Minibinder against a protein-tyrosine-phosphatase: mutations at a mostly nonpolar helical site

The site has one positively charged side chain, an arginine next to the end of the target chain, and nearly everything around it is small or greasy. The target is a protein-tyrosine-phosphatase, a member of the enzyme family that removes phosphate from tyrosine. The binder is a 63-residue minibinder. Both are numbered sequentially along the chains shown.

Target sequence: MNLHPFDTLDLPEGGQILFTPCPGSKTADLVSSVAQLKSAGANAIVTLMPTPELQSNHAASLPDICQQYDLAWFHFPIEDDAAPAEQFAAAWTAHAATVLQILADGGTIAVHCKGGSGRTGLMVAMLLIHRGVPLINVIEQIQEIRPKSLQIPAHLAFISAAAARV

Starting binder: QKHSSSSDERLERRLEFLAQIYRKFAKKSGEDAREFFRAAFKAFREEFGDNPEALERFLAIFA

Co-folded model of the target and the binder:
């Protein structure tokens, strides 16, 4: 069987976050990747790749496949190697409370970008900040799972601002 | 405090977090330090740009 890889962050008060690369981008195809994330316990998939990037990576059908597997799908677009901008802010306003509630209920979300570390680490940091985890601990916990996460200075500046507003 | 919304309290927390993150995670190289400054300053001016004393304190983090 061709496995789709992920790493798990267990939250102390319940809930799990899976760090994962784009479904279909490793040895497992797109459908198999989604099925494996569902089998690992995911209730939702959070996609950070803008739609053109999903198309270029042959993952444009991801929302339809999530629906077939009874997975919620959330789209928080972030351009690669950039700070989140207007599309992310709109998605956050519209959907972040729902994503946070899945975790509060003890559920599991899978978060992905292309490689599963850069933009993924930023999104997971945002979720942990809004769970009340102190900012230094957020960064340390994420980097222990994915050492390449939160290395982009614009991402570090972004989460510093976000933490100050919470 | 996460329930605090006063402008002064938001400014103090922003400066505190920027200083902590810069020193511990962002100033690993001259390039990283400059990129962090650029990104942080852009966002800081959008929120606090009307406050010359805040701008001075921001710049002092990177001195």
């Amino acid at each position: 069987m061709n496995l789709h890889p992920f790493d798990t962050l267990d939250l102390p008060e319940g809930g799990q976050i899976l760090f994962t690369p784009c479904p279909g981008s490793k040895t497992a195809d797109l459908v198999s990747s989604v099925a494996q994330l569902k089998s690992a316990g995911a209730n939702a998939i959070v996609t950070l790749m803008p739609t053109p990037e999903l198309q270029s990576n042959h993952a444009a059908s991801l929302p339809d496949i999530c629906q077939q597997y009874d997975l919620a799908w959330f789209h928080f677009p972030i351009e690669d190697d950039a700070a989140p901008a207007e599309q992310f802010a709109a998605a956050w306003t519209a959907h972040a409370a729902t994503v946070l509630q899945i975790l509060a209920d003890g559920g599991t979300i899978a978060v992905h970008c292309k490689g599963g570390s850069g933009r993924t680490g930023l999104m997971v940091a945002m979720l942990l900040i809004h769970r009340g985890v102190p900012l230094i601990n957020v960064i340390e916990q994420i980097q222990e799972i994915r050492p390449k996460s939160l290395q982009i200075p614009a991402h570090l500046a972004f989460i510093s601002a976000a933490a100050a507003r919470v | 405090q996460k329930h605090s919304s006063s402008s002064d309290e938001r400014l103090e927390r922003r400066l505190e977090f920027l200083a902590q993150i810069y020193r511990k995670f962002a100033k690993k190289s001259g390039e990283d330090a400059r990129e962090f400054f650029r990104a942080a300053f852009k966002a800081f001016r959008e929120e606090f740009g009307d406050n010359p004393e805040a701008l001075e304190r921001f710049l002092a983090i990177f001195a």

That arginine is Arg165 of the target. Around it lie target alanines 154, 157, 161, 163 and 164, with Ser160 and Phe158. Further along are Leu135, Ile136, Ile139, Leu156 and Pro153, plus one acidic residue, Glu140. The binder covers this surface with two helices. In the starting model, helix 1 runs from the Arg165 end (binder Arg13, Arg14) past Phe17 and Ile21 to Lys24 and Phe25, while helix 2 sets Phe36 and Ala39 against target Pro153, Ala154, Leu156 and Ala157.

Every structure and every verdict on binding here comes from computation; nothing has been measured. Each mutant is compared with the baseline, the best design so far.

1. Ala26 to Phe, in helix 1. Scored the mutant; predicted verdict: beneficial, and it becomes the baseline. Ala26 of the binder only grazes target Leu156. Phe26 lies against both Pro153 and Leu156, probably because a large aromatic ring covers nonpolar surface that a methyl group cannot reach. The gain comes despite losses elsewhere: Arg14 leaves target Ala164, Phe25 leaves Leu156, and Lys28 gives up a hydrogen bond to Gln151. In exchange, binder Arg10 now touches Arg165, Gln20 touches Ile136, and Ile21 reaches Ile139.

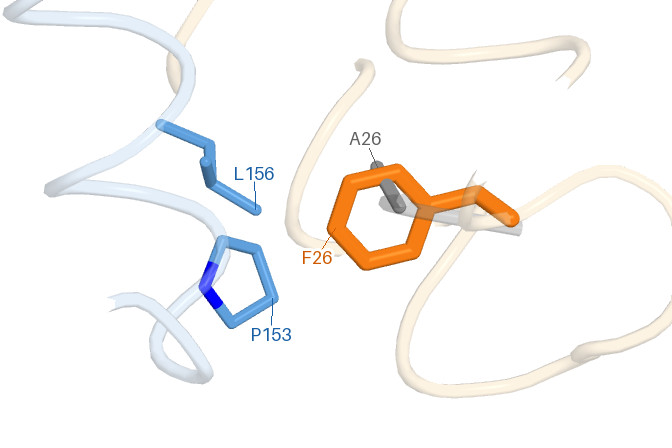
Ala26 to Phe, with the old side chain in gray, the new one in orange and target residues Pro153 and Leu156 in blue. Only one of the repeated predictions is pictured each time, with dashes for its possible hydrogen bonds; some don't hold up in repeat predictions, and the text doesn't count them.

2. Arg14 to Leu, in helix 1. Now, when it comes to this mutation, predicted binding to the target gets far worse, and the baseline stays. Arg14 rests on target Ala161, with its positive charge near that of Arg165. The Leu14 mutant has no reliable placement on the target, so there are no new contacts to read. Removing a like charge and adding a nonpolar side chain beside alanines looks reasonable on paper, so the contacts do not explain this result.

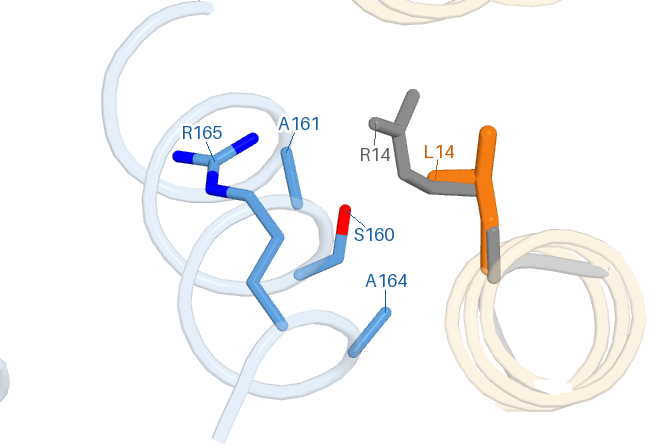
Arg14 to Leu, laid onto the earlier design's pose, near target Ser160, Ala161, Ala164 and Arg165.

3. Ile21 to Tyr with Phe26 to Leu, both in helix 1. The mutant carrying the pair is predicted to underperform the baseline by a wide margin, and it is dropped. In the baseline, Ile21 sits among target Leu135, Ile139 and Leu156, and Phe26 covers Pro153 and Leu156. With both changed, the model finds no dependable docking. Tyrosine brings bulk and a polar hydroxyl to a greasy spot, while leucine gives up an aromatic ring; either could plausibly hurt, and the pair cannot say which does.

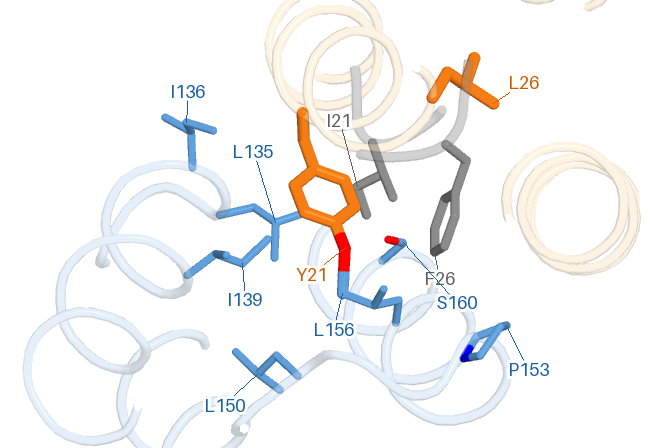
Ile21 to Tyr and Phe26 to Leu, near target Leu135, Ile139, Pro153 and Leu156.

4. Arg10 to Leu with Phe25 to Tyr, both in helix 1. Scored the mutant; predicted verdict: beneficial, and both mutations are carried forward. Arg10 touches target Arg165, one positive charge against another. Leu10 keeps that contact without the charge and adds Ala164, which may be part of the gain. Residue 25 stays on target Ile139 as tyrosine. Arg14 regains Ala164, but Gln20 loses Ile136, and Ile21 loses Ile139 and Leu156. The two mutations arrive together, so neither can be credited alone.

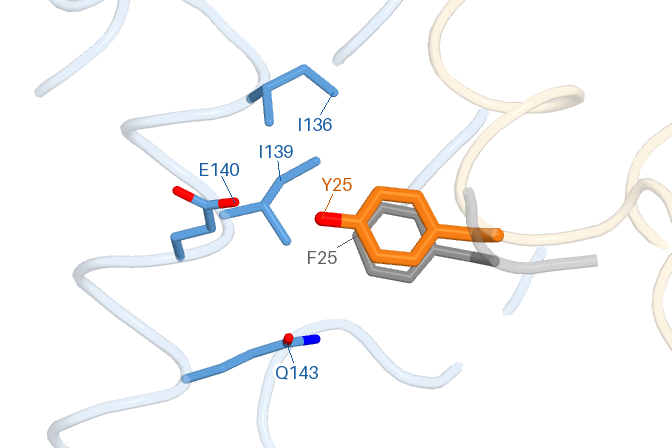
Phe25 to Tyr, near target Ile136, Ile139, Glu140 and Gln143.

5. Lys24 to Arg in helix 1 with Phe36 to Leu in helix 2. Now, when it comes to this pair, predicted binding gets far worse, and the baseline stays. Lys24 lies on target Ile136 and forms a salt bridge with Glu140; Phe36 covers Pro153, Leu156 and Ala157. In the mutant the binder docks differently: Arg24 hydrogen-bonds to Gln151 instead, and Leu36 ends up on Ser160. Arginine keeps the positive charge, so the smaller, non-aromatic Leu36 may matter more, but the pair does not separate them.

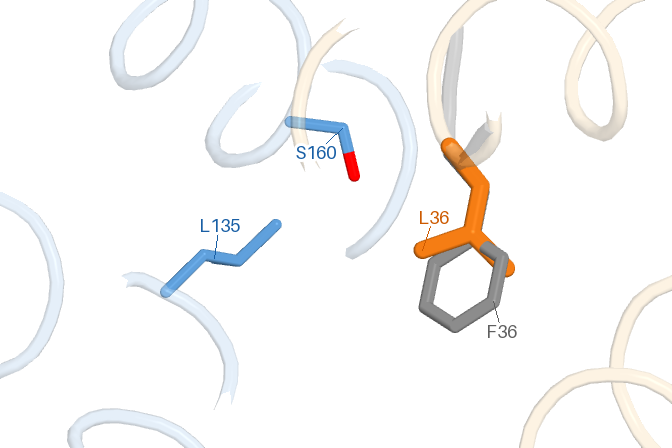
Phe36 to Leu, with the old binder laid onto the new pose, near target Leu135 and Ser160.

6. Arg14 to Leu in helix 1 with Ala40 to Ser in helix 2. The mutant with both is predicted to outbind the baseline, and it replaces it. Leu14 holds the same target alanines as Arg14 did, Ala161 and Ala164, but no longer sets a positive charge near Arg165, a likely contribution. Residue 40 only brushes Ala157 before and after. Ile21 also regains Leu156. Leu14 fared very badly in trial 2, before Leu10 and Tyr25 were present, so its effect seems to depend on its surroundings; Ser40 could also play a part.

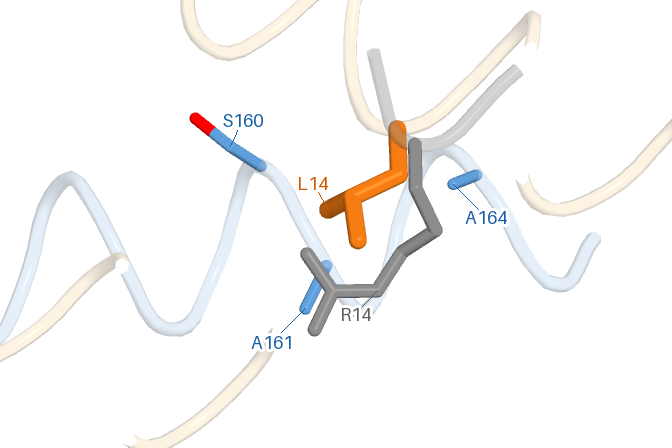
Arg14 to Leu, near target Ser160, Ala161 and Ala164.

7. Arg13 to Leu with Phe26 to Met, both in helix 1. Scored the mutant; predicted verdict: strongly detrimental, and the baseline stays. The side chain of Arg13 hydrogen-bonds to the target backbone at Ala163, Ala164 and Val166, and Phe26 sits on Pro153 and Leu156. The mutant gives no trustworthy pose. Leucine cannot form those hydrogen bonds, which is a likely reason, though the loss of the ring at 26 may add to it.

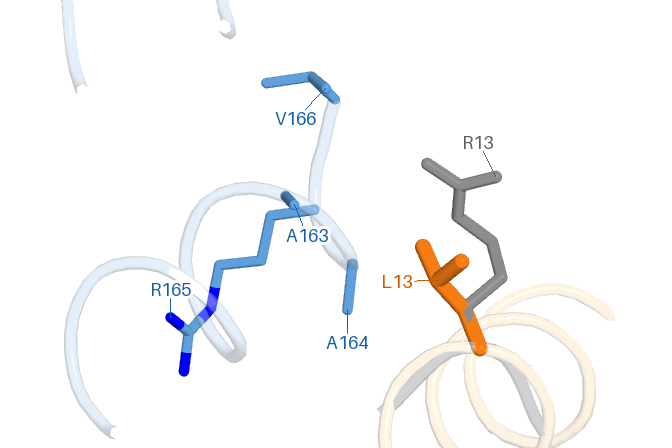
Arg13 to Leu, laid onto the earlier design's pose, near target Ala163, Ala164, Arg165 and Val166.

8. Ala43 to Glu, in helix 2. Now, when it comes to this mutation, predicted binding gets far worse, and it is not kept. Ala43 makes only slight contact with target Ala161, so little is given up by replacing it. Glutamate's negative charge could in principle suit nearby Arg165, yet the mutant does not settle into a believable position. The baseline contacts offer no explanation.

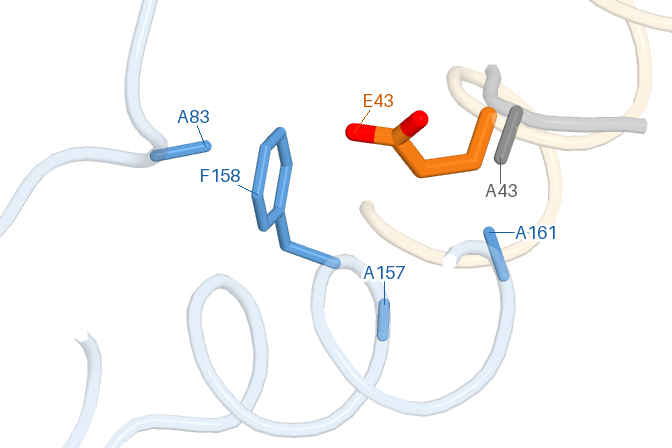
Ala43 to Glu, near target Ala157, Phe158 and Ala161.

9. Arg13 to Glu and Ile21 to Glu in helix 1, with Ala39 to Met in helix 2. The mutant with all three is predicted to fall far short of the baseline, which stays. Arg13 holds the target backbone near the chain end, Ile21 rests on Leu135 and Leu156, and Ala39 fits against Ala154. None of these contacts can be followed into the mutant, whose docking is unresolved. A charged side chain at 21 would face greasy neighbors, a plausible problem, but three mutations at once leave the blame shared.

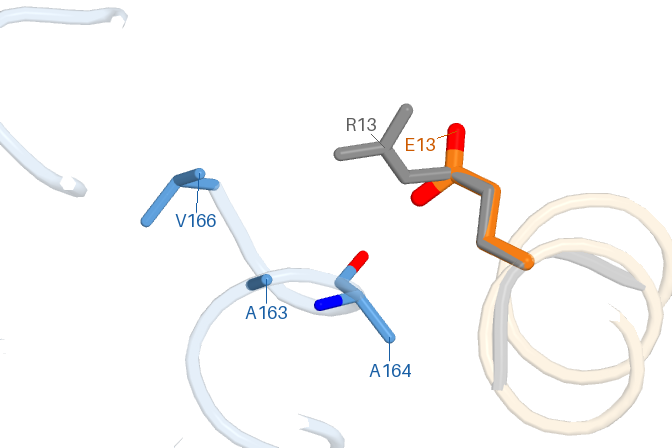
Arg13 to Glu, laid onto the earlier design's pose, near target Ala163, Ala164 and Val166.

10. Arg13 to Leu, Leu14 to Tyr and Ile21 to Met, all in helix 1. Scored the mutant; predicted verdict: strongly detrimental, with no change of baseline. Arg13 again supplies the hydrogen bonds to the target backbone, Leu14 sits on Ala161 and Ala164, and Ile21 on Leu135 and Leu156. The mutant has no stable modelled interface. Losing the hydrogen bonds of Arg13 is a likely factor, but the bulkier Tyr14 and the reshaped residue 21 cannot be ruled out.

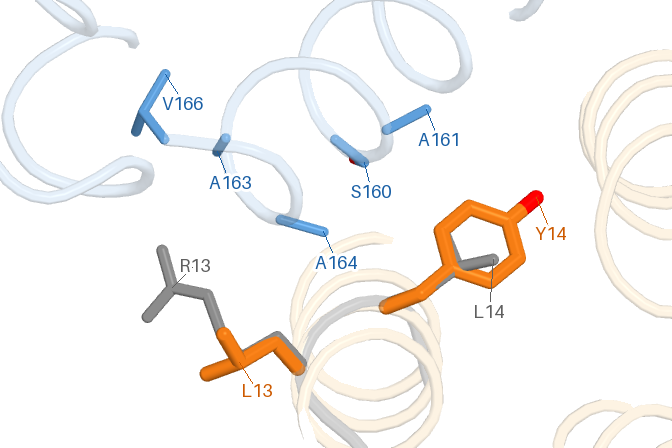
Arg13 to Leu and Leu14 to Tyr, laid onto the earlier design's pose, near target Ser160, Ala161, Ala163, Ala164 and Val166.

11. Ile21 to Glu, in helix 1. Now, when it comes to this mutation alone, predicted binding gets far worse, and the baseline stays. Ile21 is a nonpolar side chain against nonpolar target residues, Leu135 and Leu156. Glu21 leaves the model without a convincing pose. The likely reason is that a negative charge is poorly matched to this greasy patch. Here the mutation stands by itself, so the predicted loss belongs to position 21.

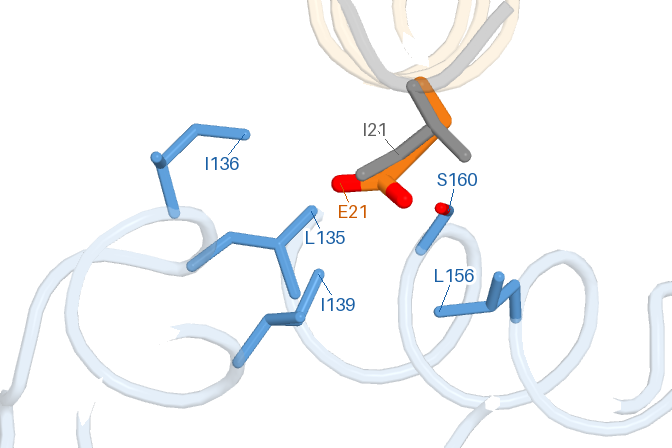
Ile21 to Glu, laid onto the earlier design's pose, near target Leu135, Ile136, Ile139, Leu156 and Ser160.

12. Ala39 to Pro, in helix 2. The mutant is predicted to underperform the baseline heavily, and it is set aside. Ala39 is a small residue lying against target Ala154, within the helix that also carries Phe36. With Pro39 the predicted complex is no longer reliable. Proline is poorly suited to the middle of a helix, so it probably disturbs helix 2 itself as well as the contact with Ala154.

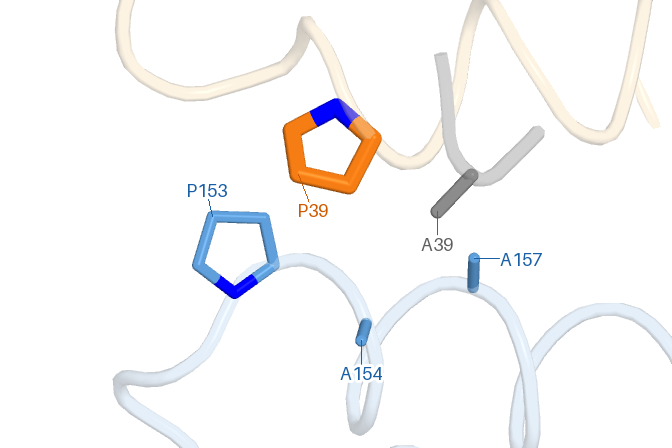
Ala39 to Pro, near target Pro153, Ala154 and Ala157.

13. Phe17 to Ser, in helix 1. Scored the mutant; predicted verdict: inconsequential, so the baseline stays. Phe17 touches target Leu135, Ser160, Ala163 and Ala164, whereas Ser17 keeps only Ser160. Arg13 also loses its hydrogen bonds to the backbone of Ala163 and Val166, while Gln20 gains Ile136. So many lost contacts might be expected to cost something, and the contacts do not show why they don't. The aromatic ring at 17 may simply matter less than its contact list suggests.

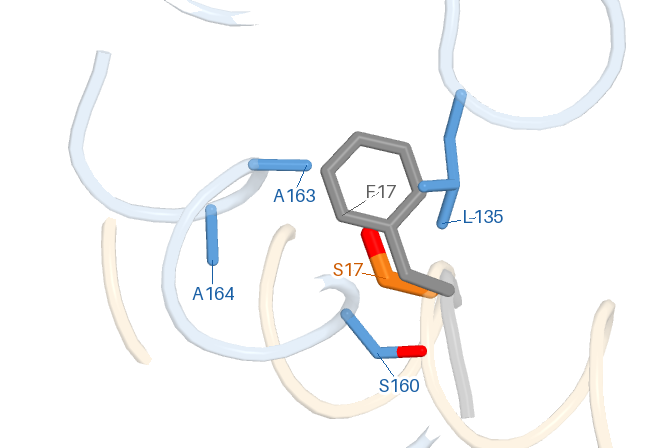
Phe17 to Ser, near target Leu135, Ser160, Ala163 and Ala164.

14. Arg13 to Lys, in helix 1. Now, when it comes to this mutation, predicted binding gets far worse, and the baseline stays. Arg13 hydrogen-bonds to the target backbone at Ala163, Ala164 and Val166 and rests on Ala164. Lysine keeps the positive charge, but the mutant has no dependable pose. Charge alone therefore seems insufficient; arginine's larger head group can form more hydrogen bonds at once, which probably matters here.

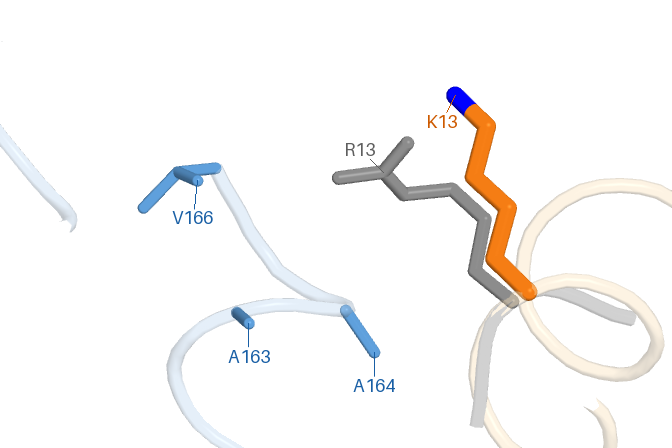
Arg13 to Lys, laid onto the earlier design's pose, near target Ala163, Ala164 and Val166.

15. Phe17 to Asn and Ile21 to Val in helix 1, with Ala43 to Glu in helix 2. The mutant with all three is predicted to outbind the baseline and takes its place. Asn17 stays on target Leu135 and Ser160 and adds a hydrogen bond to the backbone of Ser160. Val21, smaller than isoleucine, makes only light contact with its greasy neighbors. Glu43 touches Ala157, Phe158 and Ala161 and forms a salt bridge with Arg165, an attraction of opposite charges that may help. Yet Glu43 alone did badly in trial 8, so any benefit appears to need its companions. Leu18 gains Ser160, while Arg13 keeps only its hydrogen bond to Ala164.

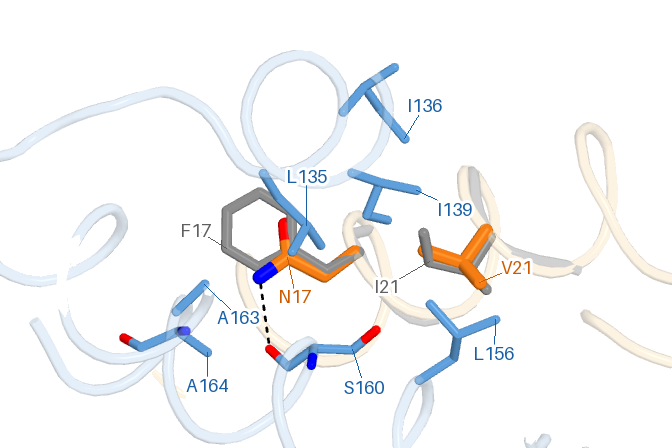
Phe17 to Asn and Ile21 to Val, near target Leu135, Ile136, Ile139, Leu156, Ser160, Ala163 and Ala164.

16. Gln20 to Trp in helix 1 with Ser40 to Val in helix 2. Scored the mutant; predicted verdict: strongly detrimental, and the baseline stays. Residue 20 sits on target Ile136 as either glutamine or tryptophan, and residue 40 merely skims Ala157 in both. The change shows up elsewhere: Lys24 loses Ile136 and its salt bridge with Glu140, and Leu18 loses Ser160. New contacts from Leu14 to Ala164 and from Tyr25 to Gln143 do not make up for this. Bulky Trp20 may crowd Lys24, but Val40 came with it.

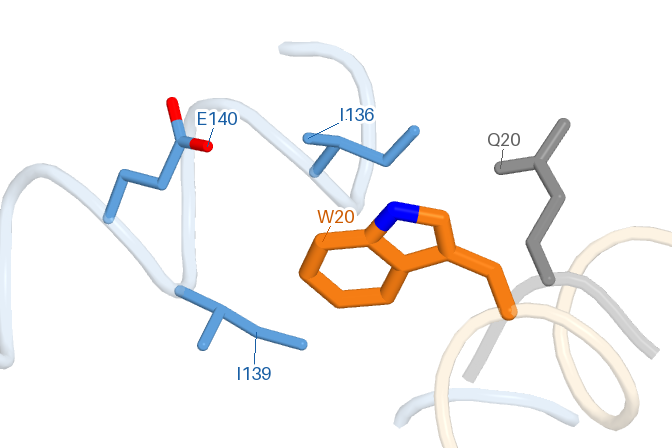
Gln20 to Trp, near target Ile136, Ile139 and Glu140.

17. Asn17 to Ser with Lys24 to Asn, both in helix 1. Now, when it comes to this pair, predicted binding gets far worse, and the baseline stays. Asn17 contacts Leu135 and Ser160, and Lys24 pairs with Glu140 over Ile136. In the mutant the binder shifts, and neither new residue keeps a lasting contact with the target. Asparagine has no charge to offer Glu140, a likely part of the loss, although the change at 17 cannot be separated from it.

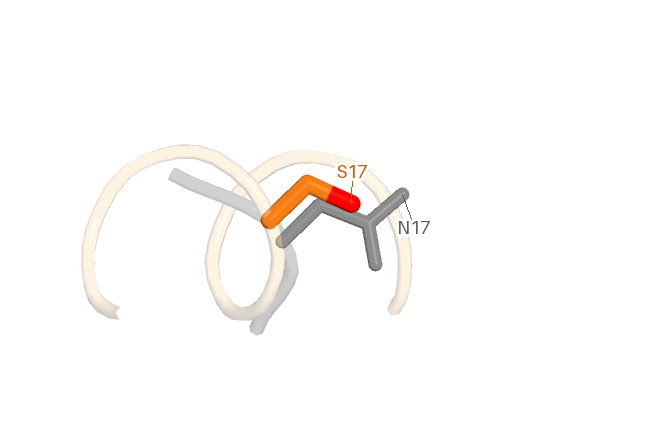
Asn17 to Ser, with the old binder laid onto the new pose; no target residue is close enough to be drawn.

The best design overall is the mutant from trial 15. It is predicted to bind far better than the starting binder and differs from it at eight positions: Leu10, Leu14, Asn17, Val21, Tyr25, Phe26, Ser40 and Glu43.

Final binder: QKHSSSSDELLERLLENLAQVYRKYFKKSGEDAREFFRASFKEFREEFGDNPEALERFLAIFA

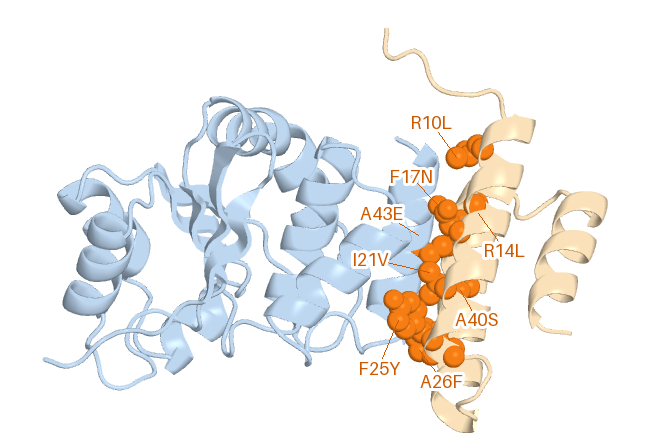
The whole final complex, with the target in pale blue, the binder in pale orange and the side chains that differ from the start as orange spheres.

What this target wants from a binder

The predictions favor a binder that covers the nonpolar surface and places a few polar groups precisely. At the end of the target chain, keep arginine at binder position 13: lysine fails there alone, and leucine and glutamate fail in combinations. Near target Arg165, they favor leucine at 10 and 14 over more positive charge, though Leu14 succeeds only in the later background. Glu43 can pair with Arg165, but it helps only alongside Asn17 and Val21.

In the greasy middle, position 21 calls for a modest nonpolar side chain. Glutamate fails there alone, while tyrosine and methionine appear only in losing combinations. Position 17 is more tolerant: serine in place of phenylalanine changes little, and asparagine belongs to the best design. Next to target Glu140, lysine at 24 is the safe choice, since both of its replacements come in losing pairs and its salt bridge is also missing in the failed Trp20 mutant.

Against target Pro153 and Leu156, use phenylalanine at 26, the clearest single gain. Phenylalanine at 36 also looks worth keeping, though its one replacement was tested together with another. Keep alanine at 39, where helix 2 meets Ala154, and avoid proline there. Above all, the predictions favor testing mutations in their final surroundings, because Leu14 and Glu43 each fail in one background and appear in a better design in another.